# Reading an antibody interface with a PqqD family protein

The target is a PqqD family protein from Bacillaceae.

Target sequence: MKYAQNLFVNYRVINNTTYVVLKEDAFILDEVGQLIWKEIGDGNTLENVITSVKETYKINHSNIDHIEKDIEDFINDLLNNKLIEAIS

Starting antibody Fv (chains numbered sequentially; H: marks heavy-chain residues, L: light-chain residues, and target residues have no prefix): VH: EVQLVQSGAEVKKPGSSVKVSCKASGGQFDLLRLSWVRQAPGQGLEWMGGIDLLVDIINYAQKFQGRVTITADESTSTAYMELSSLRSEDTAVYYCARAFLHSNVLVSWGQGTLVTVSS VL: NFMLTQPHSVSESPGKTVTISCTRSSGRINGGYLYWYQQRPGSAPTTVIYRDGQRPSGVPDRFSGSIDSSSNSASLTISGLKTEDEADYYCQSVGDNPYTAVFGGGTKLTVL

Here is the predicted structure of the unmutated complex.
């Protein structure tokens, strides 16, 4: 399963905070959220996004299930808010 | 599943400081986002501040800026909240809680630590 | 800086449906950033609704969350009300800084 940013979403960076805007709704992204948003781009898998987060923050622990679940939950939040879409 | 165990109840005099501990288990401590929330008797929940250990960011609620200090010790998997210049109004149960990334939803809560400030 | 306003108390009979509101004072309410907690007397809060209306494991499906953009508010709805649902309920949103949080004032639910 791949995900892609919704084509009608705009984003703005104000004082180093990213706002993702769909219609009149604005969503605030923290640092990890910004990375995930960028890595999704125009198409990526959950597995590759998780790998990118791990590489960026040099996460080399053997038991990181809670981080992987948090990333998955965040992607589900983006999907449910229509900020990203599933693509085949 | 992350579990949080806090230090025991404390009785403090006005003008002193209190340092409440929050020991984490069941996850990787240096990857956690933790928040401190207090609740005065009969009152609502009040966010005090938080620490994101993955990205090394600390934030405080404006009301507590200058009185609260949040720290962490990775070697003991323990976070701390220190509140200085205590007043009787600071009598409350102090909770630590684990947040998700991005969302700041509090998904695992410590048992709470009662701090009583009395003369 | 904004506030989340909840009714101070609500009450309803067992088996009925209750709705608890949470109104944002400034800025648009965002369902992806609004969460609900239950707190029984003498206990730490527990999460009953997270972002997108998703329920944690063990939370019954009779708990649901919704957003009303026209009133700039969120609602927690509890159907099939049980006496065990008697508790305080808090809404919470991410603050103006994504690493911060804002709680509503809390609502006491009484089940009569």
């Amino acid at each position: 399963m791949k995900y892609a940013q919704n084509l009608f979403v705009n984003y703005r960076v104000i004082n180093n905070t990213t706002y993702v805007v769909l219609k009149e709704d604005a969503f605030i992204l923290d640092e990890v959220g910004q990375l995930i948003w960028k890595e999704i781009g125009d198409g990526n898998t959950l597995e590759n996004v998780i790998t990118s987060v791990k590489e960026t923050y040099k996460i080399n622990h053997s038991n990181i299930d809670h981080i992987e679940k948090d990333i998955e939950d965040f992607i589900n939040d983006l999907l449910n808010n229509k900020l990203i879409e599933a693509i085949s | 599943e992350v579990q949080l165990v806090q230090s025991g109840a404390e009785v403090k005099k006005p003008g002193s400081s209190v340092k409440v501990s929050c020991k984490a288990s069941g996850g990787q401590f240096d990857l956690l986002r933790l928040s401190w929330v207090r609740q005065a008797p009969g009152q609502g929940l009040e966010w005090m501040g938080g620490i994101d250990l993955l990205v090394d960011i600390i934030n405080y609620a404006q009301k507590f800026q200058g009185r609260v200090t949040i720290t962490a010790d990775e070697s003991t998997s323990t976070a701390y909240m220190e509140l200085s210049s205590l007043r009787s109004e600071d009598t409350a149960v102090y909770y630590c809680a684990r947040a998700f990334l991005h969302s700041n939803v509090l998904v695992s809560w410590g048992q709470g630590t009662l701090v009583t400030v009395s003369s | 800086n904004f506030m989340l306003t909840q009714p101070h108390s609500v009450s309803e009979s067992p088996g009925k449906t209750v709705t608890i509101s949470c109104t944002r004072s400034s800025g648009r309410i965002n369902g992806g950033y609004l969460y609900w907690y239950q707190q029984r007397p003498g206990s730490a809060p527990t999460t009953v609704i997270y972002r997108d209306g998703q329920r944690p494991s063990g939370v019954p499906d009779r708990f649901s969350g919704s957003i009303d953009s026209s009133s700039n508010s969120a609602s927690l709805t509890i159907s099939g009300l049980k006496t065990e649902d008697e508790a305080d309920y808090y809404c919470q949103s991410v603050g103006d800084n994504p690493y911060t949080a804002v709680f509503g004032g809390g609502t006491k639910l009484t089940v009569l």

Every structure and every effect on binding described here comes from computation, not from measurement.

## The heavy chain's third loop

Problem: H:His102, in CDR-H3, rests against the target's Phe74 and hydrogen-bonds through its backbone to Asp30. What follows from leucine in place of H:His102?

Solution: The variant ranks about level with the start, which remains the working design. Leucine reaches Val32, Ile36, Asp70, Ile71 and Phe74, and its backbone bonds to Asp70. Meanwhile CDR-H1 loses contacts with His61, Asn63 and His66, which may cancel the benefit of the added packing.

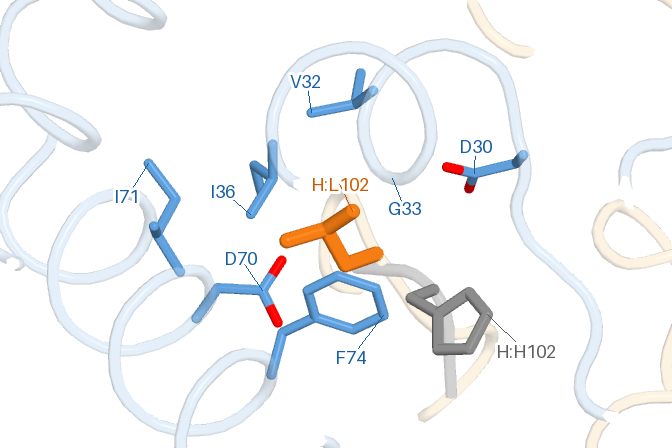
Leucine (orange) in place of H:His102 (gray), with target residues in blue, including Val32, Ile36, Asp70 and Phe74. Here and below, any dashes link polar atoms that lie close in one sampled model; the description keeps to bonds found in a majority of the models.

Problem: Starting from the same contacts with Asp30 and Phe74, how does glycine in place of H:His102 fare?

Solution: It ranks higher and joins the working design. Glycine only grazes Asp30 and Phe74, so contacts do not explain the gain. Its flexible backbone may let the loop settle more comfortably than histidine or leucine allows.

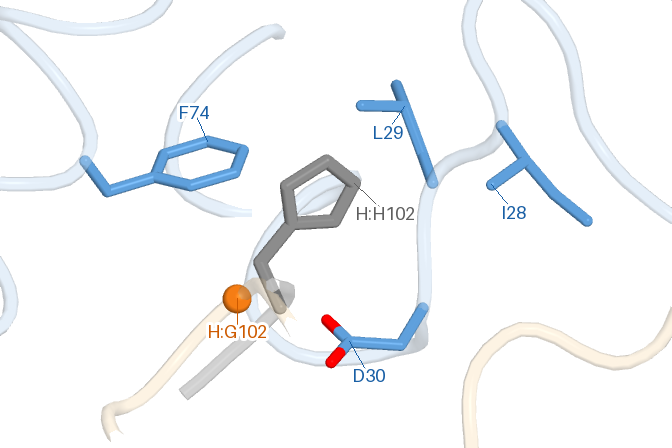
Glycine in place of H:His102, near the target's Ile28, Leu29, Asp30 and Phe74.

Problem: H:Arg98 forms a salt bridge with Asp70 on a target helix. What happens with aspartate in place of H:Arg98?

Solution: The calculation strongly disfavors it, and arginine stays. No reliable bound arrangement emerges. A likely cause is that an attraction to Asp70 becomes a repulsion between negative charges.

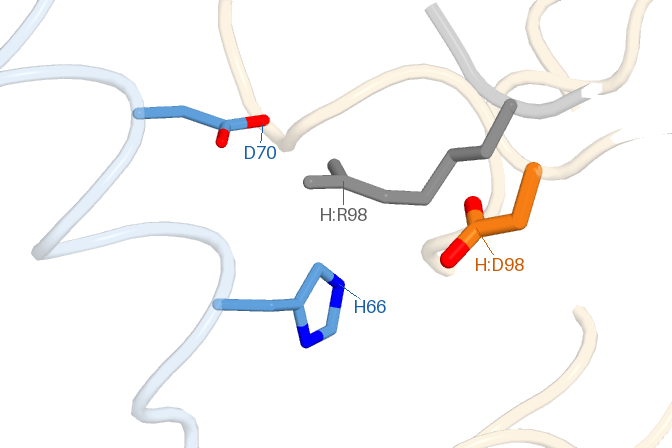
Aspartate in place of H:Arg98, overlaid on the earlier pose beside the target's His66 and Asp70.

## Along the target's helices and neighboring loops

Problem: L:Tyr35, in CDR-L1, hydrogen-bonds to Asp77. How does arginine in place of L:Tyr35 compare?

Solution: The ranking hardly moves, so tyrosine is kept. Arginine makes only glancing contact with Asp77. An opposite charge nearby apparently adds little unless it can settle into a salt bridge.

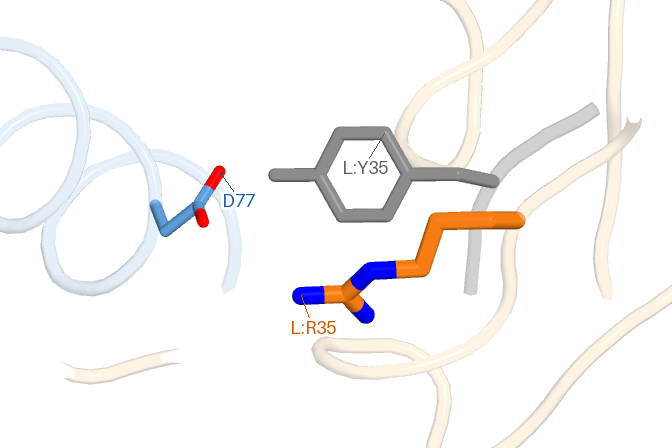
Arginine in place of L:Tyr35, with the target's Asp77.

Problem: In the working design, H:Gln28 of CDR-H1 lies against His61 in a target loop. What does serine in place of H:Gln28 do?

Solution: This mutation is predicted to boost binding and is carried forward. Serine keeps the His61 contact and hydrogen-bonds to the backbone of Asn63, while H:Asp30 comes to rest against His61. The short side chain probably holds its hydroxyl at a suitable distance from this loop.

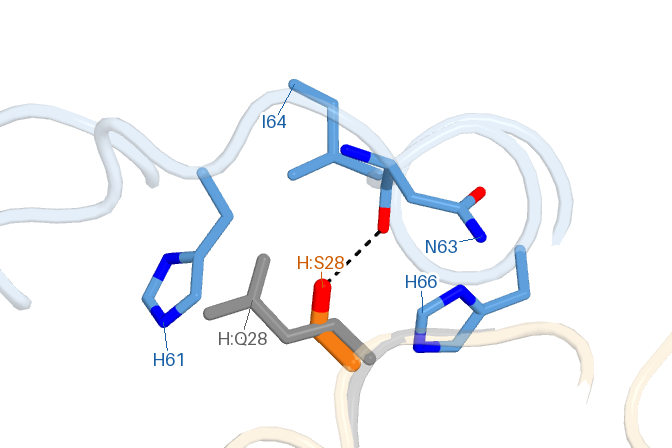
Serine in place of H:Gln28, among the target's His61, Asn63, Ile64 and His66.

Problem: H:Ile57, in CDR-H2, just brushes Glu31. What is the effect of histidine in place of H:Ile57?

Solution: The step is computed to be roughly neutral, and isoleucine remains. Histidine's contact with Glu31 is equally faint, suggesting a peripheral position where neither side chain contributes much.

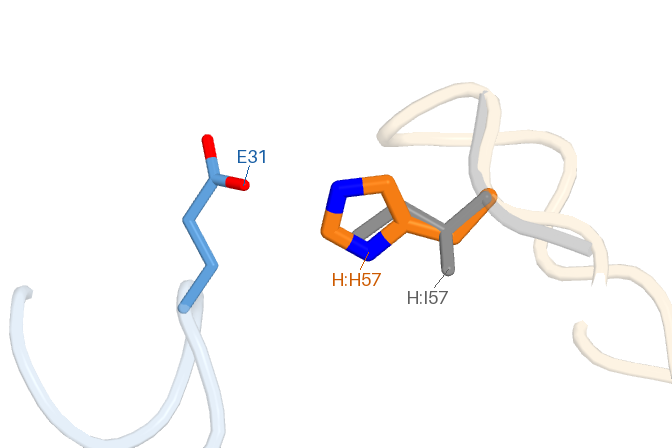
Histidine in place of H:Ile57, next to the target's Glu31.

Problem: L:Gln54, in CDR-L2, is in light contact with Asn80. Where does asparagine in place of L:Gln54 rank?

Solution: It ranks lower and is set aside. Asparagine skims Asn76, Asp77 and Asn80. Although L:Pro98 gains contact with Thr17, L:Arg51 loses its salt bridge to Asp77, so shortening the side chain may unsettle the polar contacts around it.

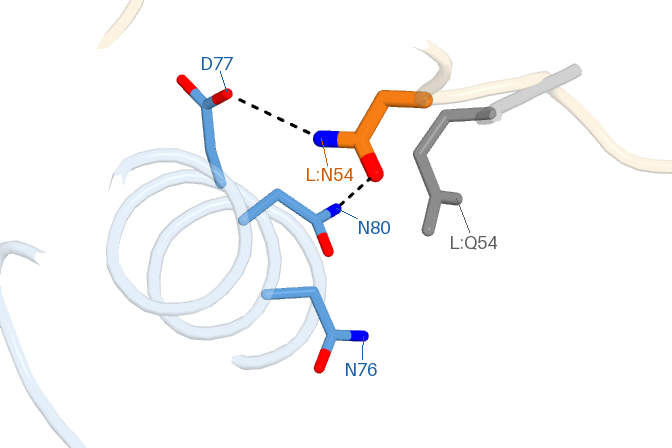
Asparagine in place of L:Gln54, facing the target's Asn76, Asp77 and Asn80.

Problem: With H:Ser28 now present, H:Arg98 still pairs with Asp70. How does aspartate in place of H:Arg98 behave in this background?

Solution: Again it is computed to be highly unfavorable, and arginine is retained. The complex cannot be modelled with confidence. The serine in CDR-H1 does not seem to compensate for a reversed charge facing Asp70.

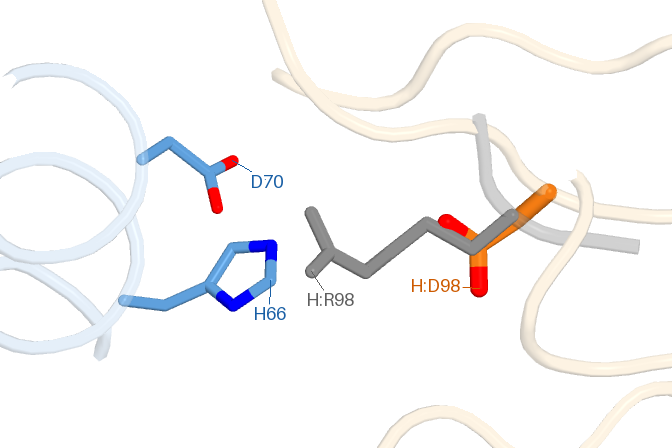
Aspartate in place of H:Arg98, shown with the target's His66 and Asp70.

Problem: H:Leu101, in CDR-H3, touches Val32, Ile67 and Asp70, and its backbone hydrogen-bonds to Asp70. What comes of isoleucine in place of H:Leu101?

Solution: Predicted binding is essentially unchanged, and leucine stays. Isoleucine keeps the backbone bond and the contacts with Val32 and Asp70, but gives up Ile67. New packing elsewhere, including H:Leu31 and H:Leu32 against His66, may make up the difference.

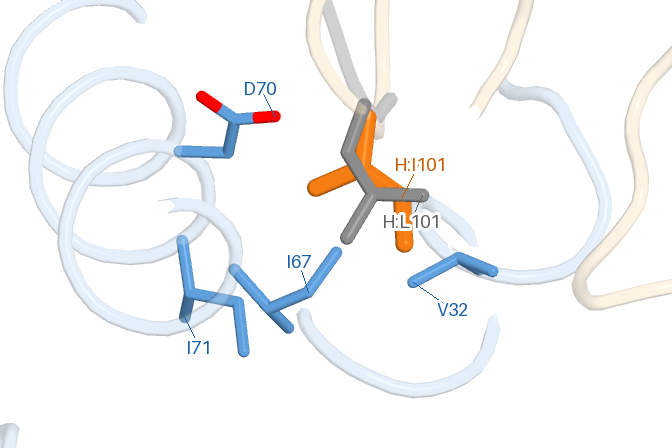
Isoleucine in place of H:Leu101, with the target's Val32, Ile67, Asp70 and Ile71.

## The target's strand and the polar contacts around the site

Problem: L:Asn30, in CDR-L1, hydrogen-bonds to the backbone of Ala26 and leans on Phe27, both in a target strand. What results from aspartate in place of L:Asn30?

Solution: The mutation is predicted to diminish binding sharply and is not kept. Aspartate scarcely reaches Ala26, Phe27 and Ile28, and L:Tyr33 loses its packing against Phe27. Asparagine's amide can donate a hydrogen bond to a backbone carbonyl, whereas a carboxylate cannot, which probably explains why such similar shapes fare so differently.

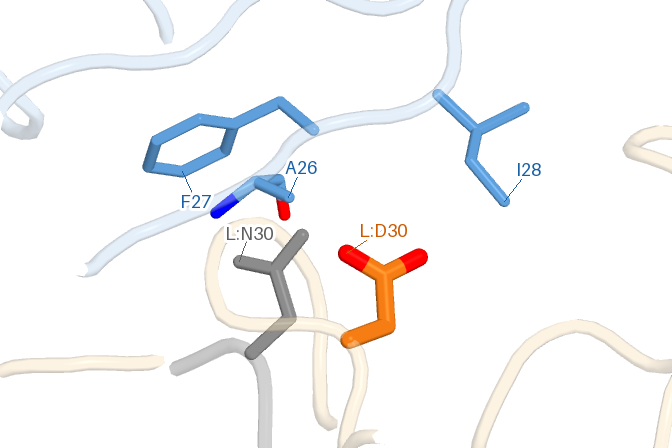
Aspartate in place of L:Asn30, along the target's Ala26, Phe27 and Ile28.

Problem: L:Arg51, in CDR-L2, sits against Asp77 and forms a salt bridge with it. How does the calculation treat histidine in place of L:Arg51?

Solution: It shows no clear preference, so arginine remains. Histidine still touches Asp77 and now hydrogen-bonds to it, while L:Val94 picks up Ile28. A hydrogen bond appears able to stand in for this salt bridge.

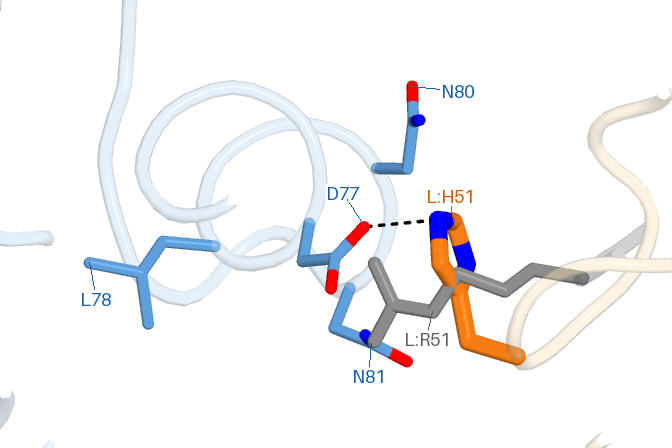
Histidine in place of L:Arg51, near the target's Asp77, Leu78, Asn80 and Asn81.

Problem: H:Arg33, in CDR-H1, makes a salt bridge with the target's Asp30. What happens with alanine in place of H:Arg33?

Solution: The variant ranks far lower and is dropped. The antibody is modelled in a different pose, with alanine in marginal contact with Asn10. This suggests that the charge pair with Asp30 helps to position the whole binder.

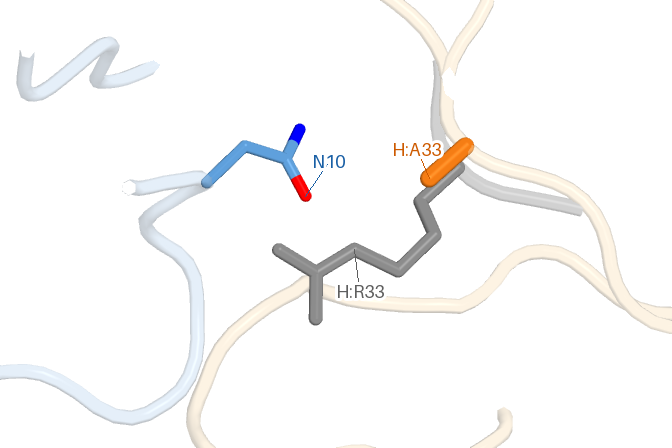
Alanine in place of H:Arg33, near the target's Asn10, with the earlier binder overlaid on the variant's pose.

Problem: L:Gln54 lies just within reach of Asn80. How does valine in place of L:Gln54 fare?

Solution: Valine is disfavored by the calculation, and glutamine stays. It packs more closely against Asn80, so the contacts alone do not explain the loss. Since asparagine also ranks lower, the position may need both length and a polar tip.

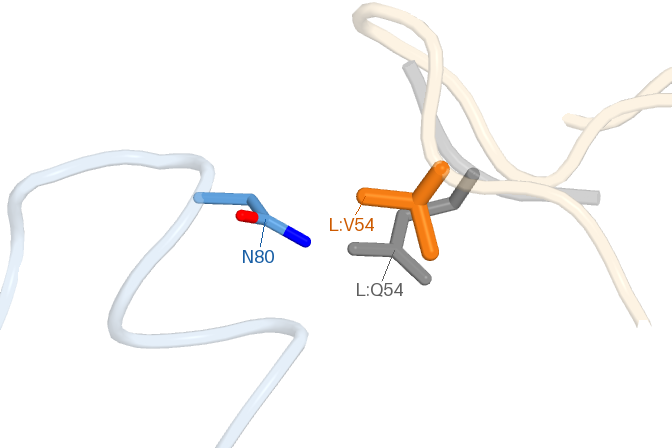
Valine in place of L:Gln54, beside the target's Asn80.

## CDR-H3 and the acidic helix face

Problem: H:Phe100 lies against Asp70, Asp73 and Phe74. What is the effect of lysine in place of H:Phe100?

Solution: Lysine is strongly favored by the calculation and enters the working design. It keeps contact with Asp70 and forms a salt bridge with Asp73, while H:Leu32 meets His66. The Phe74 contact goes, as does the packing of H:Leu101 against Asp70 and of L:Arg28 against Glu24. A flexible, positive side chain probably suits this acidic surface much better than an aromatic ring.

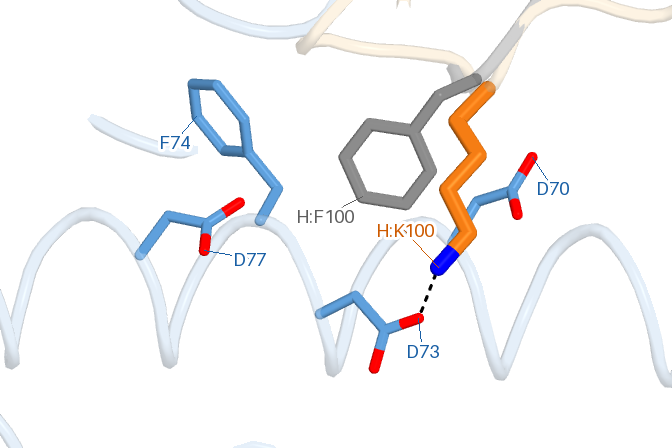
Lysine in place of H:Phe100, with the target's Asp70, Asp73, Phe74 and Asp77.

Problem: H:Leu101 now touches Ile67 and retains its backbone hydrogen bond to Asp70. Where does glutamine in place of H:Leu101 rank?

Solution: The two rank about equally, and leucine is kept. Glutamine preserves those contacts and also rests against Asp70. Nearby, the backbones of H:Gly26 and H:Ser28 gain bonds to Asn63 and His66 respectively, and H:Leu31 replaces H:Leu32 against His66. Leucine, isoleucine and glutamine all keep the backbone bond to Asp70, which may be why the position is tolerant.

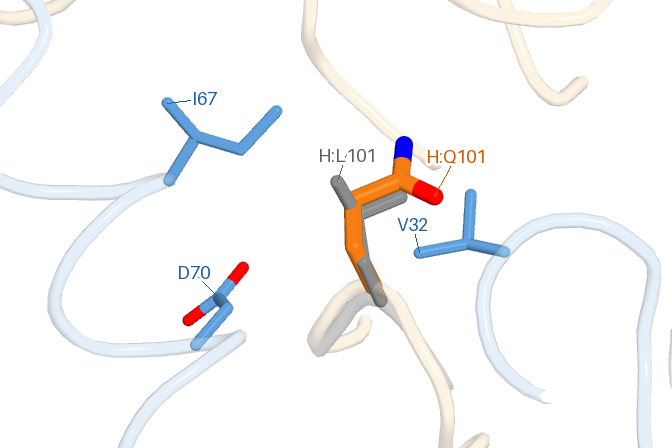
Glutamine in place of H:Leu101, near the target's Val32, Ile67 and Asp70.

## The whole interface

The best design of the series has serine in place of H:Gln28, lysine in place of H:Phe100 and glycine in place of H:His102. It ranks far higher than the start, and its interface is predicted with confidence.

Its sequence: VH: EVQLVQSGAEVKKPGSSVKVSCKASGGSFDLLRLSWVRQAPGQGLEWMGGIDLLVDIINYAQKFQGRVTITADESTSTAYMELSSLRSEDTAVYYCARAKLGSNVLVSWGQGTLVTVSS VL: NFMLTQPHSVSESPGKTVTISCTRSSGRINGGYLYWYQQRPGSAPTTVIYRDGQRPSGVPDRFSGSIDSSSNSASLTISGLKTEDEADYYCQSVGDNPYTAVFGGGTKLTVL

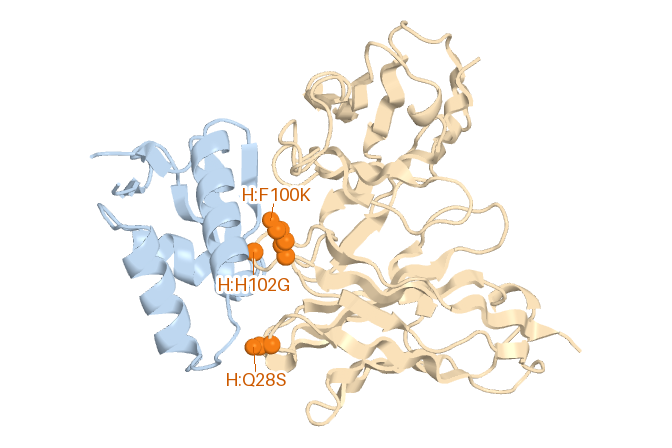
The whole complex, with the target pale blue, the binder pale orange and the mutated positions H:Ser28, H:Lys100 and H:Gly102 as orange spheres.

Above all, the predictions favor positive side chains that pair with the target's aspartates: H:Arg33 with Asp30, H:Arg98 with Asp70 and H:Lys100 with Asp73. Asp77 seems less demanding, since histidine serves about as well as L:Arg51 and arginine in place of L:Tyr35 adds nothing clear.

They also favor neutral polar groups of suitable length. L:Asn30 bonds to the backbone of Ala26, the short H:Ser28 bonds to the backbone of Asn63, and the longer L:Gln54 hydrogen-bonds to Asp77 and Asn80 in the final model. In CDR-H3, H:Gly102 is preferred to the bulkier histidine or leucine, while H:Leu101 tolerates the alternatives tried, as does H:Ile57 in CDR-H2. Further modelled packing comes from H:Leu31, H:Leu54, H:Val55, L:Tyr33, L:Pro98 and L:Tyr99, though no step tests them.

The calculations argue against reversing the charge of H:Arg98, trimming H:Arg33 to alanine, turning L:Asn30 into an acid or shortening L:Gln54. On this target, matched charges and well-placed hydrogen bonds are expected to help binding more than added hydrophobic bulk.